How do you grip a surface where exposed backbone, small hydrophobic side chains and acidic groups sit side by side? That is the problem posed by this site on ribosomal protein bL21 from Thermus thermophilus. Covering the greasy parts sheds water, but each polar group buried along the way needs a new partner.

The target sequence: MFAIVKTGGKQYRVEPGLKLRVEKLDAEPGATVELPVLLLGGEKTVVGTPVVEGASVVAEVLGHGRGKKILVSKFKAKVQYRRKKGHRQPYTELLIKEIRG

The starting antibody Fv: VH: EVQLVESGGGLVQPGGSLRLSCAASGFSFSYYRMNWVRQAPGKGLEWVGEIGNPASGSTTHYAESVKGRFTISRDDSKNSLYLQMNSLKTEDTAVYYCARLFSAGIRFLNPHQQMDPWGQGTTVTVSS VL: DIVMTQTPLSLSVTPGQPASISCKSSQSMDEDFEFLSINWVLQKPGQSPQRLIYEVSRRDSGVPDRFSGSGSGTDFTLKISRVEAEDVGVYYCMQSYGGPTFGQGTKLEIK

Folding the sequences together gives this model.
């Protein structure tokens, strides 16, 4: 079984055991989060409108970090923005524990 | 157990400066964004600004009414949040609260992660 | 900035009667689950603010079940099924998704 979840404006295909980098969360390592589910996939597919009611993905916060300096390739609207924003992107790493649904 | 305690308020003349402190306890301060919120006498709540945690670069954001005059900082080794207020105006007269105003678009299952504690406030009076 | 507009700005309620407070955001809060940042804060007389409801409808620890929140899009509501004397104070809706902003507050008094 897999799920499509959305956090920080991005969608992710997840399944138990996956390590996932998402937009930075204000959380201590070991915290447990519940992500809303857009789609459950498996033997039958359940599509949310926009979320699948009663479904969630449980994940553990493993820690936080900053990625490489790749903001030059991260297009926002203008080339000028890319050059002015040369810094590492903060992220939170999650361990996907289970899909509830 | 989770506490935020503000201090440093007082009477100051227009154009003066004042530094507020907020001591945090009962949670791992360095993982959280922190906020200042103020309330003028007889008025509602007004957000002043925020500071992100060190892992996100301690980035600050301010309300337009204070931008350029106020500076938020933090010392995570002392579990402390600060507000440096310069060029004070009579309109800055208020009770100032420090607060953890949580914004994630995600539900945390841990009780203390779900808390949004507020301090008891410290009073700043800007008057001739 | 997202503007939060509350109505009414004051309520005078007989004990045991219901109360309802409306909060309207200047933009839809649905696109990126921004509604999960919708909170209700209560400031009792002489006290600091404290969160009452978070994520639109979830009560904080110790909040009686006569308080309920609901809403989506631009429209959010706090309801008190039976007002008690301890409920007096100023209620603020707020969003904390992008630069926290508060509604104007609704003063609840006992008639």
């Amino acid at each position: 079984m897999f799920a499509i979840v959305k956090t920080g404006g991005k969608q992710y295909r997840v399944e138990p055991g996956l390590k996932l980098r998402v937009e930075k969360l204000d959380a201590e390592p070991g915290a447990t989060v519940e992500l809303p589910v857009l789609l459950l996939g498996g033997e039958k597919t359940v599509v949310g409108t926009p979320v699948v009611e009663g479904a969630s993905v449980v994940a553990e916060v493993l820690g936080h970090g900053r990625g490489k300096k790749i903001l030059v390739s991260k297009f926002k609207a203008k080339v000028q923005y890319r050059r002015k924003k040369g810094h590492r992107q903060p992220y939170t790493e999650l361990l996907i524990k289970e899909i509830r649904g | 157990e989770v506490q935020l305690v503000e201090s440093g308020g007082g009477l100051v003349q227009p154009g003066g400066s004042l530094r507020l402190s907020c001591a945090a306890s009962g949670f791992s301060f360095s993982y959280y964004r922190m906020n200042w919120v103020r309330q003028a006498p007889g008025k509602g709540l007004e957000w002043v600004g925020e500071i992100g945690n060190p892992a996100s670069g301690s980035t600050t954001h301010y309300a337009e009414s204070v931008k350029g005059r106020f500076t938020i900082s933090r010392d995570d080794s002392k579990n402390s949040l600060y507000l440096q207020m310069n060029s004070l105006k009579t309109e800055d007269t208020a009770v100032y609260y420090c607060a953890r105003l949580f914004s994630a678009g995600i539900r945390f299952l841990n009780p203390h992660q779900q808390m949004d504690p507020w301090g008891q406030g410290t009073t700043v009076t800007v008057s001739s | 900035d997202i503007v939060m507009t509350q109505t009414p700005l004051s309520l005078s309620v007989t004990p045991g009667q219901p109360a309802s407070i409306s909060c309207k955001s200047s933009q839809s809060m649905d696109e990126d689950f921004e509604f999960l940042s919708i909170n209700w804060v209560l400031q009792k007389p002489g006290q600091s603010p404290q969160r009452l409801i978070y994520e639109v409808s979830r009560r904080d620890s110790g909040v009686p079940d006569r308080f309920s929140g609901s809403g989506s899009g631009t429209d959010f509501t706090l309801k008190i099924s039976r007002v008690e004397a301890e409920d007096v104070g100023v209620y603020y809706c707020m969003q904390s998704y992008g630069g926290p902003t508060f509604g104007q507050g609704t003063k609840l008094e006992i008639k």

All structures and binding effects here are predicted by computation, not measured in a laboratory. Antibody residues carry HC or LC for heavy or light chain, and unprefixed residues belong to the target. Numbering runs sequentially along each chain.

At the start, CDR-H3 lies along a target strand, where HC Arg107 and HC Leu109 form backbone hydrogen bonds with Glu34 and Thr32. CDR-H1 meets the acidic loop bearing Asp26 and Glu28. Each step mutates the parent sequence, meaning the best design so far.

Step 1, HC N110D in CDR-H3, is predicted to be tolerated. HC Asn110 rests against Ala31 and hydrogen-bonds to the Thr32 backbone, while aspartate makes no lasting contact. Those interactions appear dispensable, though new ones at Tyr81 may compensate. The parent sequence stays.

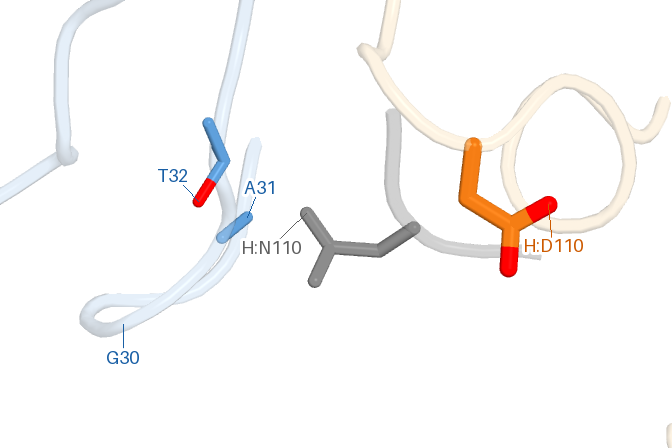
HC N110D near Ala31 and Thr32, with the old side chain gray, the new one orange and target residues blue. Here and below, any dashes link polar atoms that lie close in one sampled model; the text counts only contacts that most of the models share.

With HC N110H+H112R in step 2, predicted binding is weaker. HC His110 loses the Ala31 and Thr32 contacts, and HC Arg112 only grazes Asp26 where histidine hydrogen-bonded to Glu28. The antibody shifts, and HC Ser28 also loses its bond to Glu28. A looser hold on that glutamate may explain the decline, and the pair is dropped.

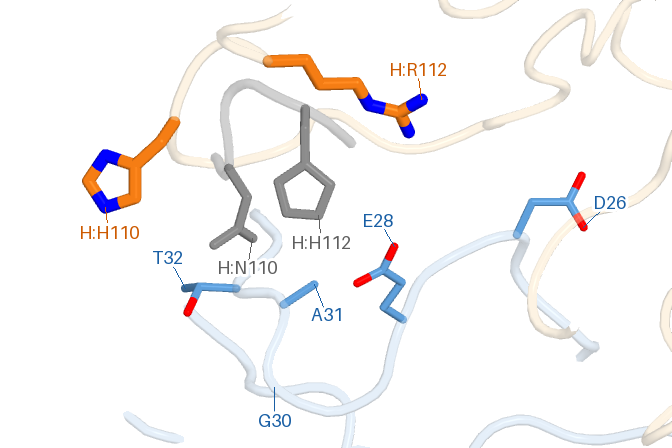
HC N110H+H112R with Asp26, Glu28, Ala31 and Thr32.

Step 3 introduces HC I106F+M115K, and predicted binding is much stronger. In CDR-H3, HC Phe106 keeps isoleucine's contacts with Leu25 and Val33 and also reaches Ala27. The pose shifts, bringing CDR-L1 against Pro36 and Leu38. The larger ring plausibly fills the hydrophobic patch better, but HC Lys115 could help indirectly, although neither it nor the methionine steadily touches the target. Both mutations carry forward.

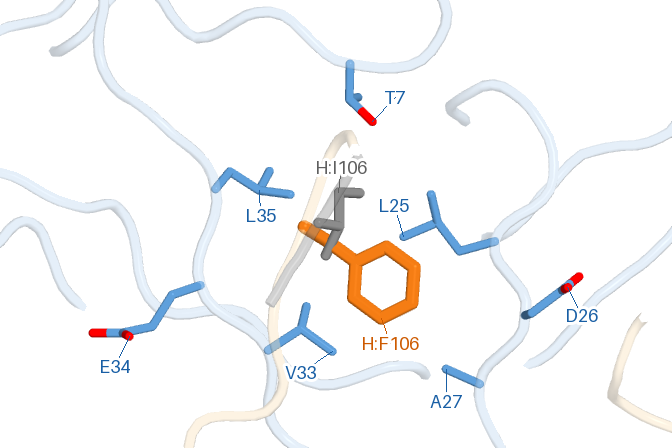
HC I106F among Leu25, Ala27, Val33 and Leu35.

In step 4, LC D32P+F33G leaves predicted binding about the same. In CDR-L1, proline trades a salt bridge with Lys6 for a backbone hydrogen bond and contact with Pro50. Glycine gives up most of the ring's packing against Lys6, Leu38, Pro50 and Val51. New heavy-chain contacts with Arg82 may offset this. The pair is not kept.

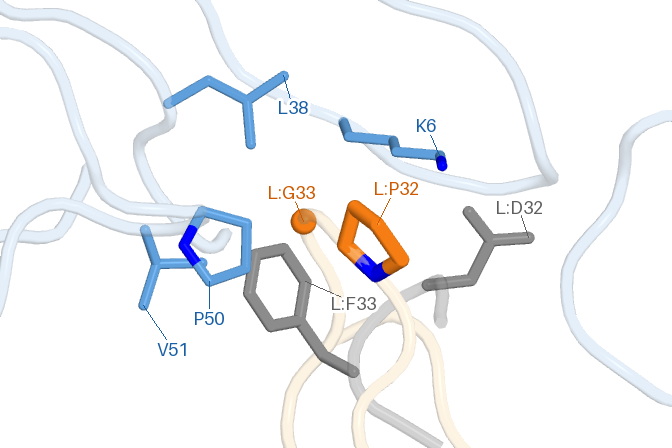
LC D32P+F33G near Lys6, Leu38, Pro50 and Val51, with the old binder overlaid on the new pose.

HC Q113L, step 5, is predicted to be slightly advantageous. This CDR-H3 glutamine has no stable contact in the parent sequence, whereas leucine leans on Glu28, presumably using the hydrocarbon stretch that even a charged side chain offers. HC Leu109 also reaches Val58, although HC Arg33 loses a backbone hydrogen bond with Asp26. The mutation joins the parent sequence.

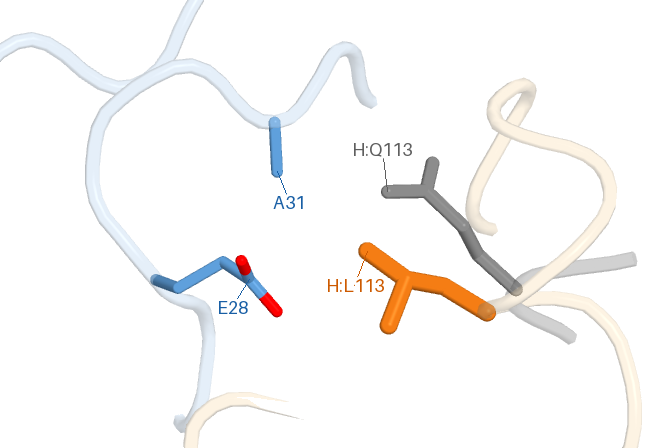
HC Q113L beside Glu28 and Ala31.

Step 6 combines HC F108P + LC F33G and is predicted to be severely damaging. In the parent sequence, HC Phe108 covers Ala27, Ala31 and Val33, and LC Phe33 touches Lys6. The mutant has no reliable pose and is discarded. Since the glycine was tolerated in step 4, suspicion falls on proline, which could distort the CDR-H3 backbone where it pairs with the target strand.

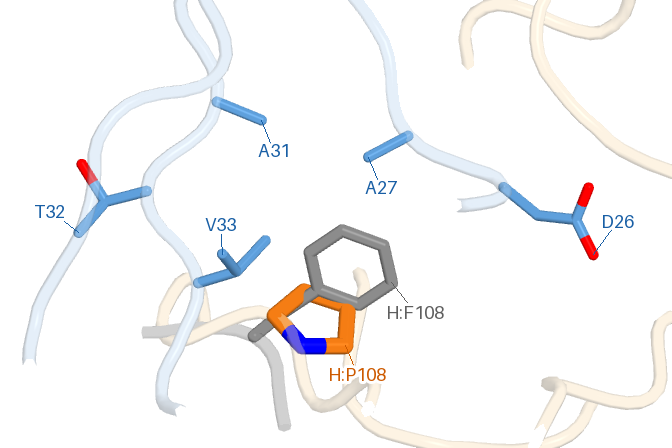
HC F108P with Ala27, Ala31 and Val33.

For HC R107K+N110A in step 7, predicted binding is far weaker, so neither is retained. HC Arg107 normally holds Glu34 through backbone pairing, packing and a salt bridge, while HC Asn110 bonds to Thr32. The mutant cannot be placed with confidence. Lysine keeps the charge but lacks arginine's flat, multipoint hydrogen-bonding group, which may matter, though alanine could share the blame.

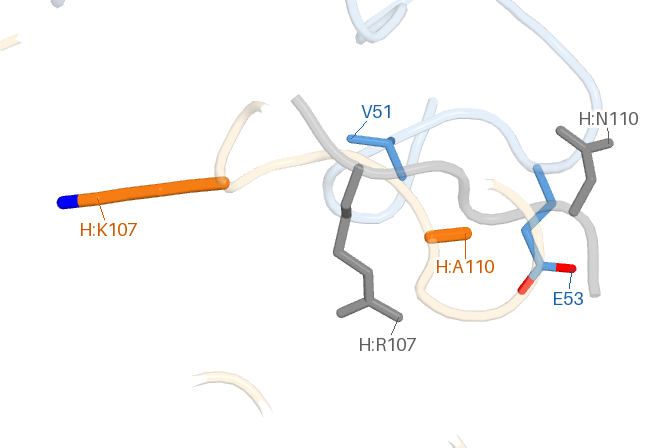
HC R107K+N110A near Val51 and Glu53, with the old binder overlaid on the new pose.

Step 8, HC F108L, is predicted to be tolerated. Leucine only brushes the Ala27, Ala31 and Val33 surface that phenylalanine covered, while the light chain gains contacts with Glu34 and Pro36. The ring seems optional, which fits a backbone explanation for step 6. With no net gain, phenylalanine stays.

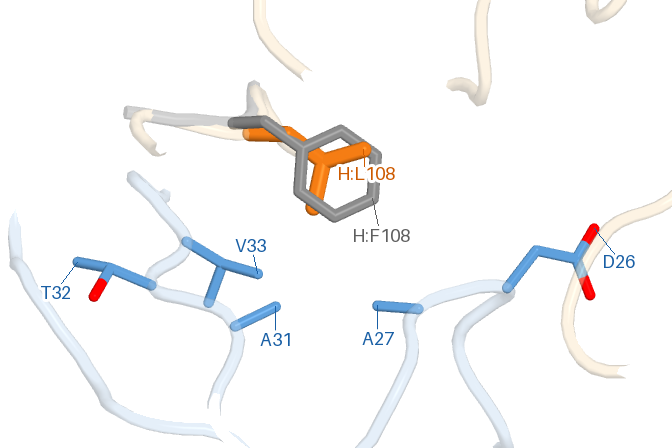
HC F108L beside Ala27, Ala31 and Val33.

Step 9 pairs HC A55L + LC F33G, and predicted binding is stronger. In CDR-H2, leucine preserves alanine's backbone hydrogen bond with Arg66 and adds packing against Lys24, His64 and Gly65. LC Gly33 makes only glancing contact with Lys6, but nearby LC Phe35 now settles onto Glu34 and Leu35. Either patch of new packing could outweigh the hydrogen bonds lost at Lys24 and Glu28. Both mutations enter the parent sequence.

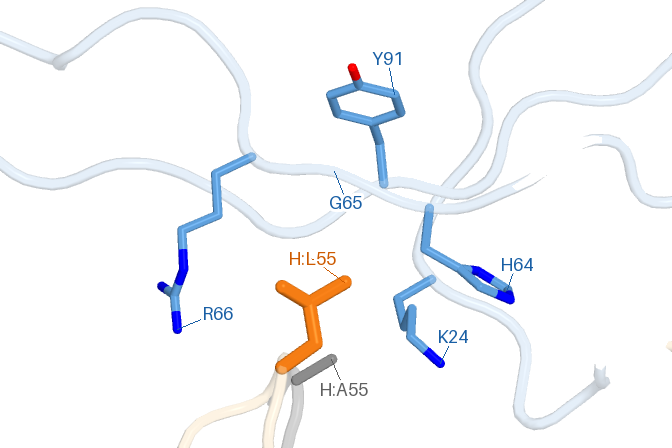
HC A55L with Lys24, His64, Gly65 and Arg66.

LC E34L in step 10 is predicted to be damaging and is set aside. The CDR-L1 glutamate skims Lys6, Gly8, Gly9 and Pro36, while leucine finds no steady partner. LC Asp32 also loses its backbone hydrogen bond with Lys6, and LC Phe35 leaves the target's Glu34. The glutamate may help position its loop, perhaps through attraction to Lys6.

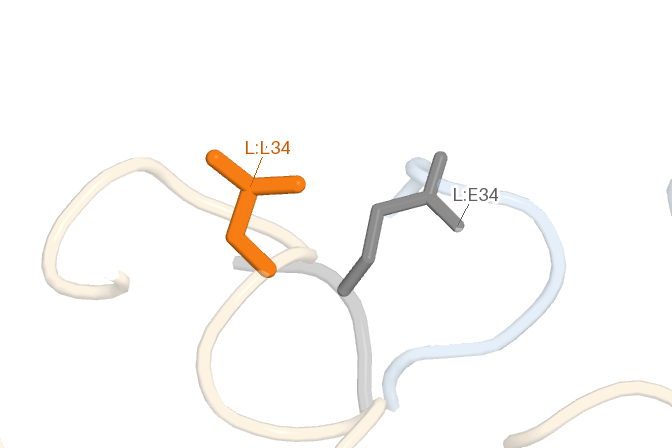
LC E34L with the old binder overlaid on the new pose and no target residue close enough to draw.

Step 11, HC S28Y+N110T, leaves predicted binding essentially unchanged. In CDR-H1, tyrosine still touches Glu28, now with a backbone hydrogen bond. Threonine keeps asparagine's bond to the Thr32 backbone and adds one between the two main chains. Both seem to do much the same job as before, and the parent sequence stands.

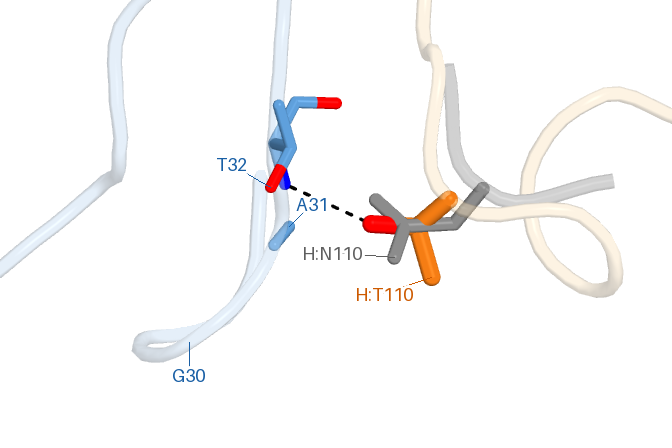
HC N110T beside Gly30, Ala31 and Thr32.

After LC F35L in step 12, predicted binding is weaker. The phenylalanine lies across the target's Glu34, Leu35 and Pro36, but leucine sits against Pro50 and Val51 instead. Heavy-chain hydrogen bonds to Arg66 and Thr32 disappear too, suggesting that the ring helps seat the whole antibody. Phenylalanine remains.

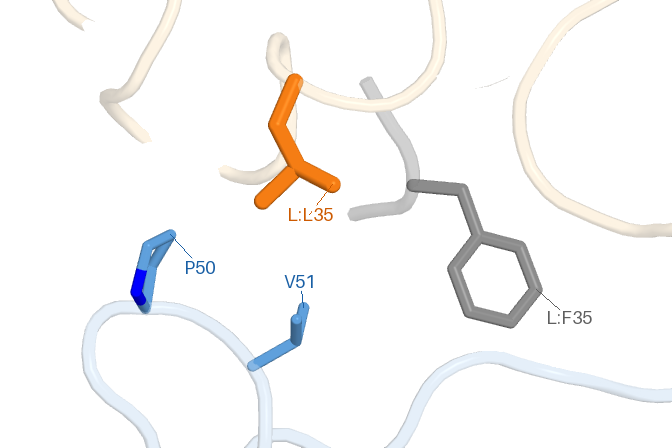
LC F35L near Pro50 and Val51, with the old binder overlaid on the new pose.

Step 13, HC G105N+R107Y, is predicted to be highly damaging and goes no further. HC Gly105 lies close to Lys6, Thr7, Leu35 and Pro36, where a side chain might not fit, and tyrosine cannot reproduce arginine's salt bridge with Glu34. No dependable pose emerges, and either mutation could be responsible.

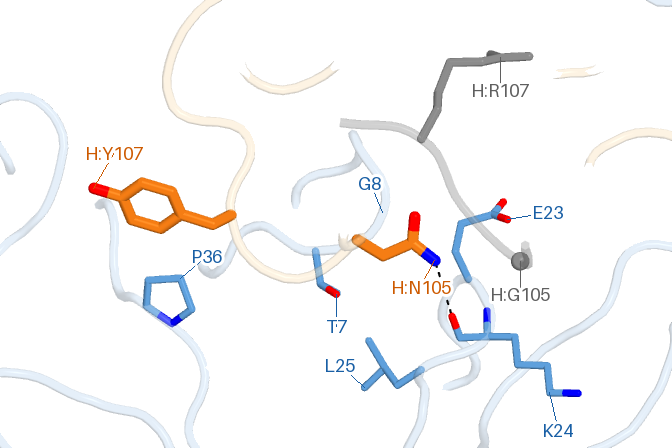
HC G105N+R107Y near Thr7, Lys24, Leu25 and Pro36, with the old binder overlaid on the new pose.

With HC L109Y in step 14, predicted binding is much weaker. Leucine pairs with the Thr32 backbone and nestles among Thr32, Glu34 and Val58. The longer, more rigid tyrosine may not fit there, though without a trustworthy pose the contacts cannot confirm it. The parent sequence keeps leucine.

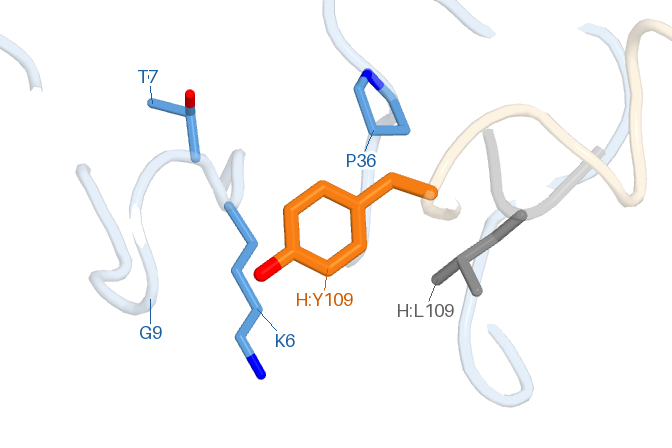
HC L109Y near Lys6, Thr7, Gly9 and Pro36, with the old binder overlaid on the new pose.

Step 15 makes LC F35P, and predicted binding is probably weaker. Proline retains the Pro36 contact but no longer reaches the target's Glu34 or Leu35. As with leucine, a smaller side chain seems unable to span what the ring covers, and it is not adopted.

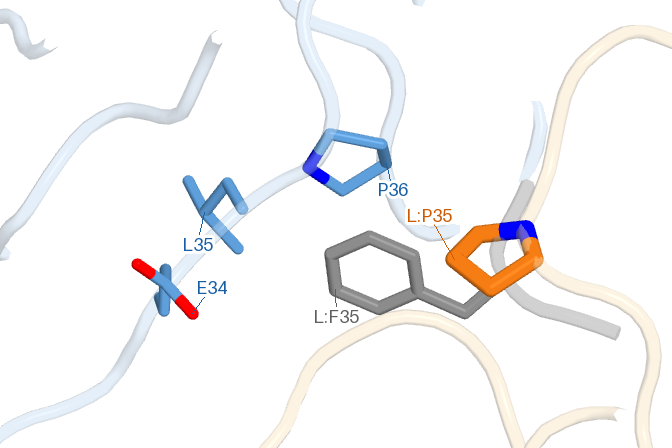
LC F35P beside the target's Glu34, Leu35 and Pro36.

The best design overall comes from step 9 and carries HC A55L+I106F+Q113L+M115K with LC F33G. Its predicted binding is far stronger than that of the starting antibody, and its interface is modelled with confidence.

The final sequence: VH: EVQLVESGGGLVQPGGSLRLSCAASGFSFSYYRMNWVRQAPGKGLEWVGEIGNPLSGSTTHYAESVKGRFTISRDDSKNSLYLQMNSLKTEDTAVYYCARLFSAGFRFLNPHLQKDPWGQGTTVTVSS VL: DIVMTQTPLSLSVTPGQPASISCKSSQSMDEDGEFLSINWVLQKPGQSPQRLIYEVSRRDSGVPDRFSGSGSGTDFTLKISRVEAEDVGVYYCMQSYGGPTFGQGTKLEIK

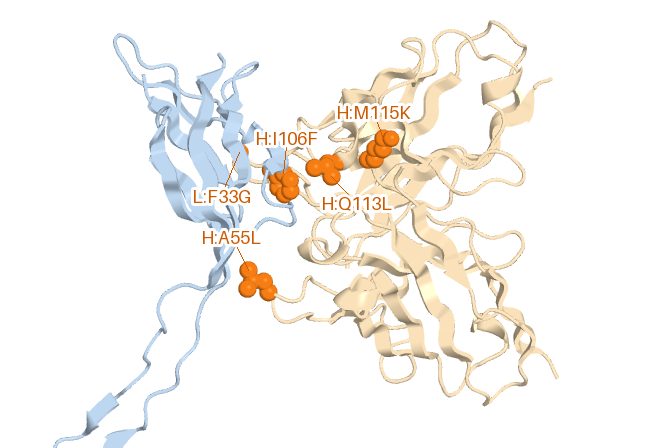
The final complex, with the target pale blue, the binder pale orange and side chains that differ from the start as orange spheres.

So what does this target want? The predictions favor a CDR-H3 that pairs with the backbone of Thr32 and Glu34, with arginine at HC 107 for the salt bridge and leucine at HC 109 for a snug fit. Around it, they favor hydrophobic cover: phenylalanine at HC 106 over Leu25, Ala27 and Val33, leucine at HC 55 against Lys24 and His64, leucine at HC 113 on Glu28, and phenylalanine at LC 35 across Glu34 to Pro36. The gains at HC 106 and HC 55 come with partner mutations, so their individual shares are unknown. The acidic loop keeps polar partners, with HC Arg33 at Asp26 and HC Ser28 and HC Tyr32 at Glu28.

There is predicted room for aspartate or threonine at HC 110 and for leucine at HC 108. The predictions argue against tyrosine at HC 109, leucine at LC 34 and smaller side chains at LC 35. On the less direct evidence of paired mutations, they also discourage proline at HC 108 and replacing HC Gly105, HC Arg107 or HC His112.